Target, chicken prolyl 3-hydroxylase 1 (P3H1): SHLVCRTAIDEKQEGRSDNSHEVHVDNCILNAEALVCVKEPPAYTFRDYSAILYLNGDFEGGAFYFTELDAKTQTAEVQPQCGRAVGFSSGSENPHGVKAVTKGQRCAIALWFTL

Starting binder, an antibody Fv: VH: QVQLQQSGPRLVRPSQTLSLTCAISGDSVSSNSAAWSWIRQSPSRGLEWLGRTYYRSKWYNDYAVSVKSRITVNPDTSRNQFTLQLNSVTPEDTALYYCTTDYPEYWGFDYWGQGTLVTVSS VL: QSALTQPASVSGSPGQSITISCTGTSSDVGGYNYVSWYQQHPDKAPKVLLYEVSNRPSGVSSRFSGSKSGNTASLTISGLQAEDQADYHCSSYTSSSTWVFGGGTKLTVL

The site is mostly loops. The heavy chain gathers around target Pro41, Pro42 and Tyr44, while the light chain covers target Ile29 to Ala32, His21 to Val23, and a basic patch at Arg6 and Arg16. Binder residues carry H: or L: for heavy or light chain, unprefixed residues belong to the target, and numbering is sequential along each chain. All structures and outcomes are computed, and none is measured.

The first mutant has arginine in place of L:Ser26, which grazes Glu33, and tyrosine in place of L:Trp99, which has no lasting target contact. When these go into the binder, predicted affinity rises, and the mutant becomes the parent, the design on which further changes are made. L:Arg26 lies against Glu33, while L:Tyr99 stays off the target. Charge attraction may help, but an indirect effect of the smaller ring cannot be excluded.

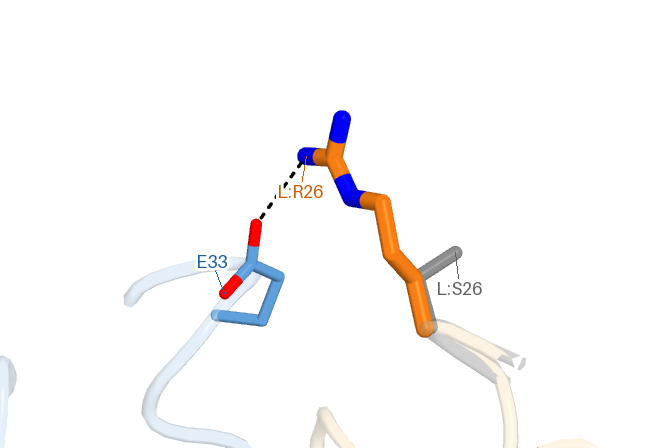
Arginine in place of L:Ser26 near Glu33, with the old side chain gray, the new one orange and the target blue. Only one of the repeated predictions is pictured each time, with dashes for its possible hydrogen bonds; the discussion ignores those that don't recur across predictions.

Next, serine goes in place of L:Arg26, which rests on Glu33, and tyrosine in place of L:Asn55, a CDR-L2 residue that brushes Arg6, Ser20 and His21. The pair is likely a wash, and the parent stays. L:Tyr55 settles against His21 and the serine loses touch with Glu33. The effects may cancel, or both may be small.

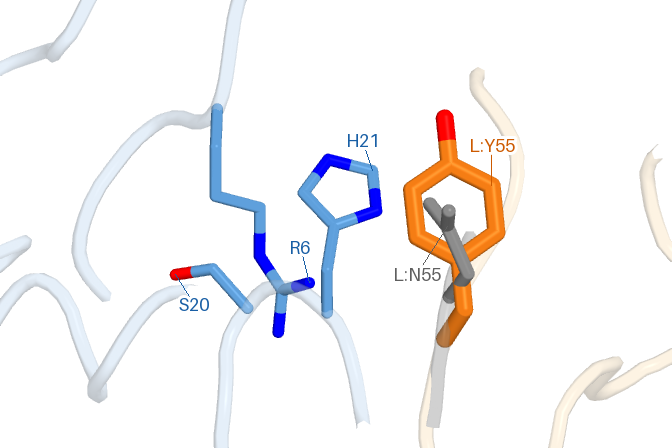
Tyrosine in place of L:Asn55, with Arg6, Ser20 and His21.

Serine in place of L:Arg26 now accompanies arginine in place of L:Glu52, which skims His21, Glu22 and His24. Carrying these changes, the modelled complex appears less stable than the parent. L:Arg52 reaches His24, but the Glu33 contact and the hydrogen bond from L:Ser54 to Glu22 disappear. Despite a few new contacts elsewhere, the long cation may unsettle CDR-L2, though the serine could share the cost.

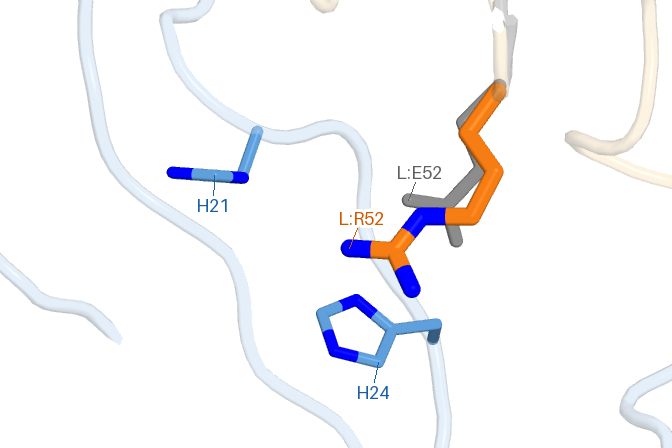
Arginine in place of L:Glu52, with His21 and His24.

Another mutant pairs serine in place of L:Arg26 with glutamate in place of L:Asn55, the loose neighbor of His21. According to the prediction, this makes the binder slightly worse at holding the target. L:Glu55 contacts and hydrogen-bonds to His21, while the serine only grazes Glu33. The earlier tyrosine mutant has the same serine, so a ring seems to suit position 55 a little better than an acid.

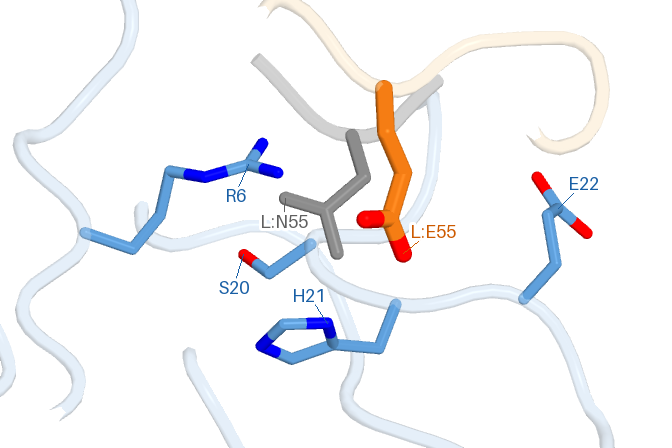
Glutamate in place of L:Asn55, with Arg6, Ser20, His21 and Glu22.

Tyrosine goes in place of L:Glu52, at the fringe of His21, Glu22 and His24, again with serine in place of L:Arg26. In this mutant, predicted binding is weaker than in the parent, which is retained. L:Tyr52 presses against both histidines, and the serine still meets Glu33. Both larger replacements for L:Glu52 fare poorly, suggesting that its size or charge matters, although neither is tested apart from the serine.

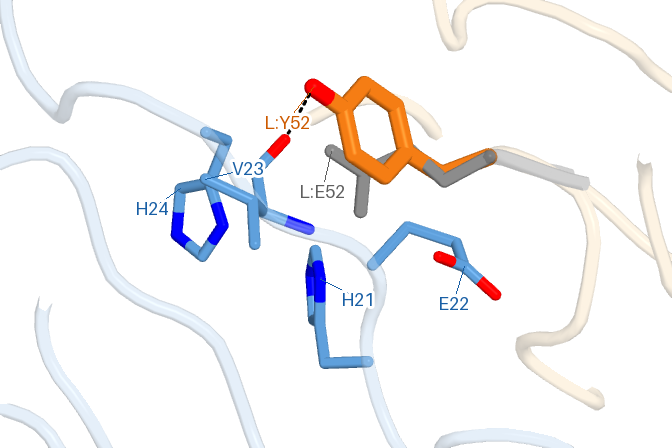
Tyrosine in place of L:Glu52, with His21, Glu22, Val23 and His24.

In CDR-H3, arginine goes in place of H:Thr101, which sits off the target, and tryptophan in place of H:Tyr103, which brushes Tyr44. Tyrosine in place of L:Asn55, beside His21, joins them. With all three in the binder, predicted affinity rises slightly, giving a new parent. The heavy-chain positions gain no contacts, while L:Tyr55 lies against His21. Ring packing is a plausible contributor, but no single change can take the credit.

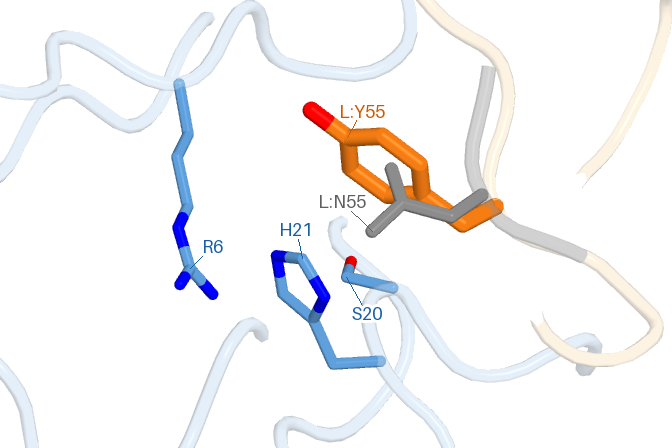
Tyrosine in place of L:Asn55, with Arg6, Ser20 and His21.

Valine goes in place of H:Arg56, a CDR-H2 residue that lies along Pro41 and Pro42 and hydrogen-bonds to the Pro42 backbone. This change is likely a large setback and is dropped. The mutant cannot be placed reliably on the target, so its contacts are unknown. A short, branched side chain presumably lacks the reach to cover the prolines, and it cannot donate the hydrogen bond.

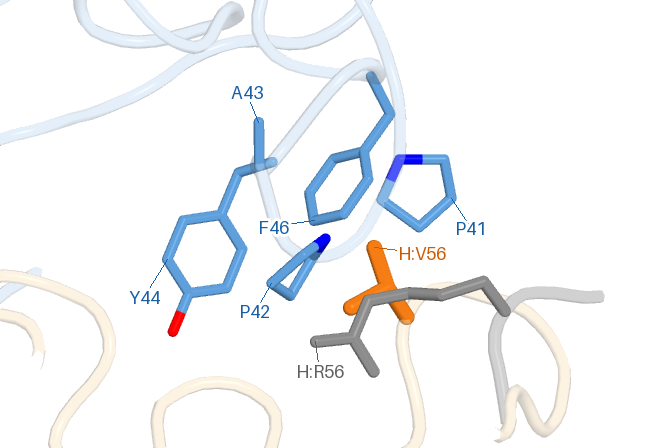
Valine in place of H:Arg56, with Pro41, Pro42, Ala43, Tyr44 and Phe46.

The next mutant has glutamate in place of L:Arg56, which sits near the likewise positive Arg16, and lysine in place of L:Ser97, which skims Glu40. It also has serine in place of L:Arg26, now only lightly touching Asn31 and Glu33. With these changes, the computed complex appears more stable than the parent, and all three carry forward. L:Glu56 forms a salt bridge with Arg16, and L:Lys97 forms one with Glu40, while the serine grazes Glu33. Elsewhere, H:Tyr106 gains a hydrogen bond to His2 and L:Ser54 loses one to Glu22. Turning repulsion into attraction and adding another charge pair probably explains the gain, though the shares are unresolved.

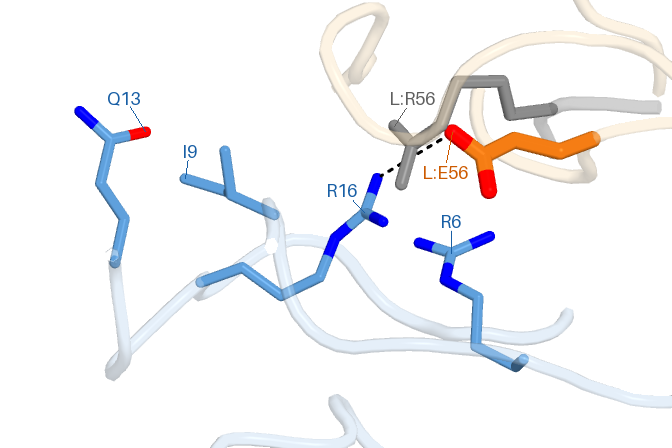
Glutamate in place of L:Arg56, with Arg6, Ile9, Gln13 and Arg16.

Tyrosine goes in place of H:Ser33, whose backbone hydrogen-bonds to Tyr44, and threonine in place of L:Val53, which rests on Glu22. By the prediction, the binder is no better or worse at holding the target, so the parent stands. H:Tyr33 keeps the backbone bond and adds packing with Tyr44 and Phe46, while L:Thr53 draws back from Glu22. An aromatic gain may be offset in CDR-L2, where several contacts shift.

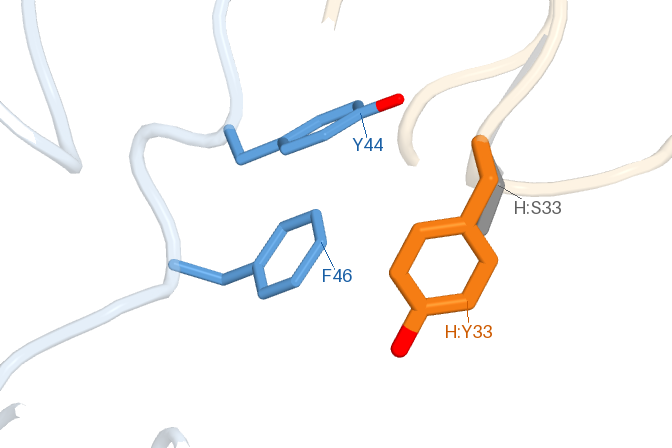
Tyrosine in place of H:Ser33, with Tyr44 and Phe46.

Isoleucine goes in place of both H:Thr53 and H:Tyr111, neither of which steadily touches the target. In this mutant, binding is expected to be about as strong as in the parent, and neither change is kept. Both isoleucines stay off the target, and the contacts gained and lost by other residues seem to balance.

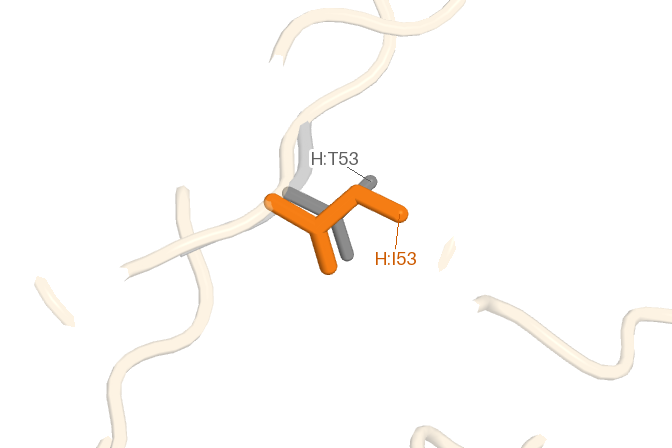
Isoleucine in place of H:Thr53, with no target residue near enough to draw.

Phenylalanine goes in place of H:Glu105, a CDR-H3 residue that lies against Tyr44 and Trp112, hydrogen-bonds through its backbone to Tyr44 and forms a salt bridge with Arg47. When this change enters the binder, predicted affinity falls, and the glutamate stays. The phenylalanine touches all three residues and keeps the backbone bond, but the salt bridge is gone. Packing apparently cannot replace the negative charge here.

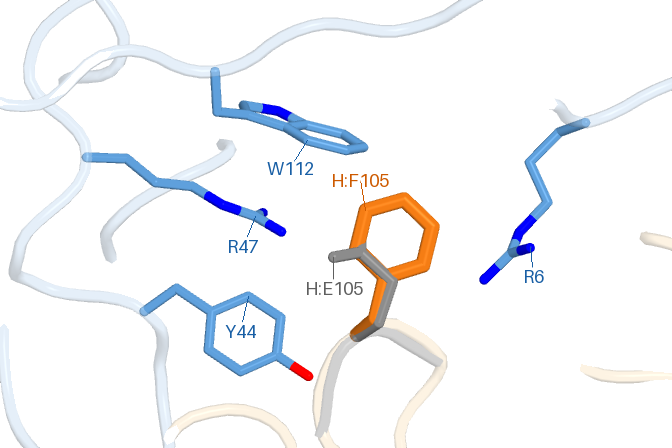
Phenylalanine in place of H:Glu105, with Arg6, Tyr44, Arg47 and Trp112.

Nearby, glutamate goes in place of H:Asp102, which has no persistent target contact. The change is likely neutral and is not kept. The longer acid just reaches Pro42, and so marginal a contact, with the charge unchanged, probably matters little.

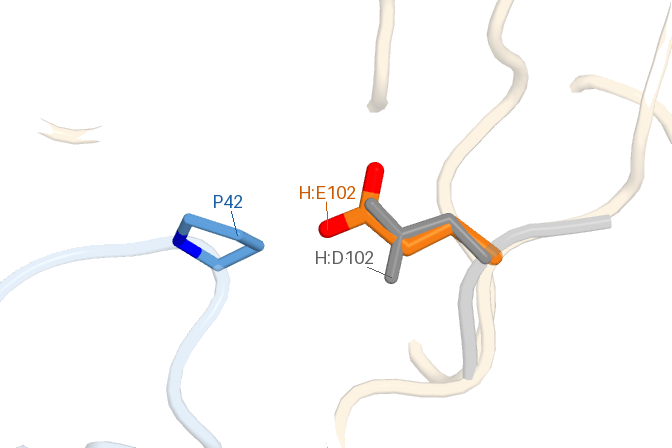
Glutamate in place of H:Asp102, with Pro42.

Tyrosine in place of H:Ser33, the backbone partner of Tyr44, now comes with isoleucine in place of L:Val29, which lies off the target. Carrying both, the modelled complex appears slightly more stable, and this mutant becomes the parent. H:Tyr33 again keeps its backbone bond and nestles against Tyr44 and Phe46, while L:Ile29 makes no steady contact. The aromatic packing may pay off when L:Val53 is intact, or the isoleucine may help indirectly.

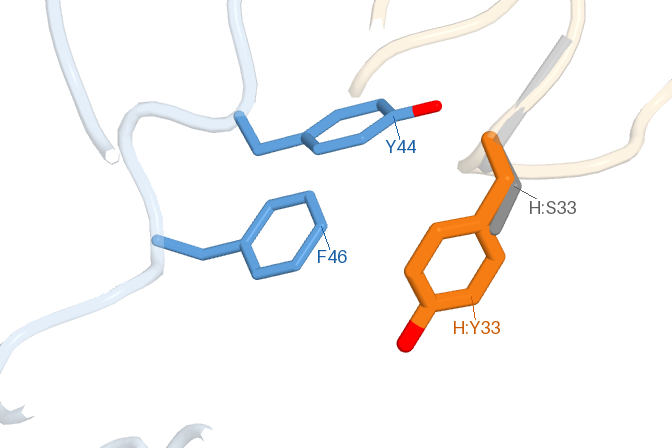
Tyrosine in place of H:Ser33, with Tyr44 and Phe46.

Glutamine goes in place of L:Tyr55, whose ring rests on His21. In this mutant, predicted binding is weaker than in the parent, so the tyrosine stays. L:Gln55 still meets His21 and adds a hydrogen bond to the Ser20 backbone. However, the salt bridge from L:Glu56 to Arg16 and the hydrogen bond from H:Arg56 to Pro42 are lost. The ring may help seat the binder so that those contacts can form.

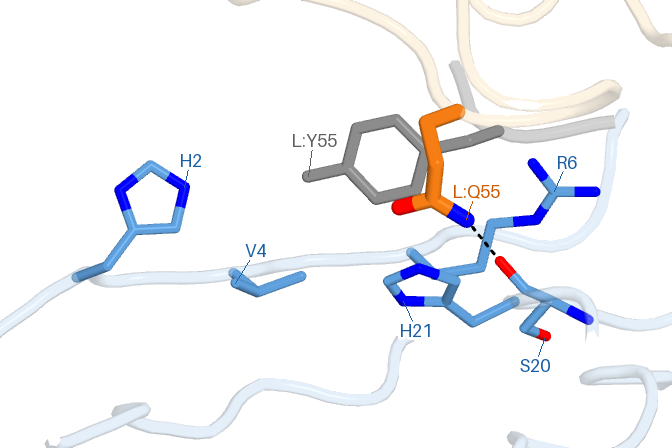
Glutamine in place of L:Tyr55, with His2, Val4, Arg6, Ser20 and His21.

The best design carries H:Tyr33, H:Arg101, H:Trp103, L:Ile29, L:Tyr55, L:Glu56, L:Lys97 and L:Tyr99, with L:Ser26 restored. It is predicted to bind far better than the start, and its interface is modelled with confidence.

Its sequence: VH: QVQLQQSGPRLVRPSQTLSLTCAISGDSVSSNYAAWSWIRQSPSRGLEWLGRTYYRSKWYNDYAVSVKSRITVNPDTSRNQFTLQLNSVTPEDTALYYCTRDWPEYWGFDYWGQGTLVTVSS VL: QSALTQPASVSGSPGQSITISCTGTSSDIGGYNYVSWYQQHPDKAPKVLLYEVSYEPSGVSSRFSGSKSGNTASLTISGLQAEDQADYHCSSYTSSKTYVFGGGTKLTVL

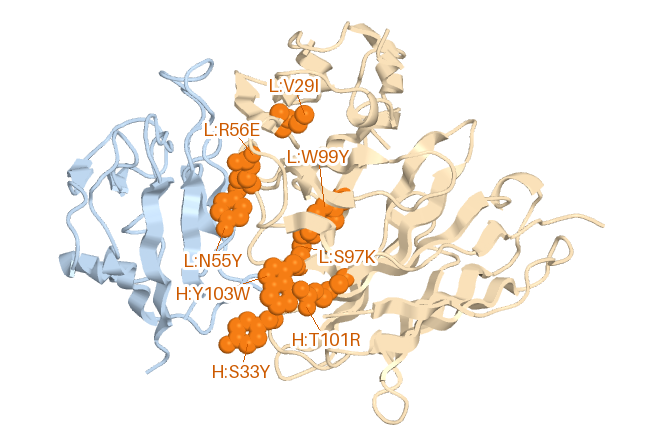
The whole final complex, with the target pale blue, the binder pale orange and side chains that differ from the start as orange spheres.

For this target, the predictions favor a long hydrogen-bond donor at H:Arg56, covering Pro41 and Pro42 alongside the unvaried rings of H:Tyr54, H:Tyr60 and H:Trp107. They favor matched charges: H:Glu105 facing Arg47 and, on joint evidence, L:Glu56 facing Arg16 and L:Lys97 facing Glu40. Around His21 they prefer aromatic L:Tyr55 and acidic L:Glu52, with weaker support for a ring at H:Tyr33 against Tyr44 and Phe46. They discourage shortening H:Arg56, trading the charge of H:Glu105 for a ring, enlarging L:Glu52, or replacing L:Tyr55 with a flexible polar side chain, even one that adds a hydrogen bond.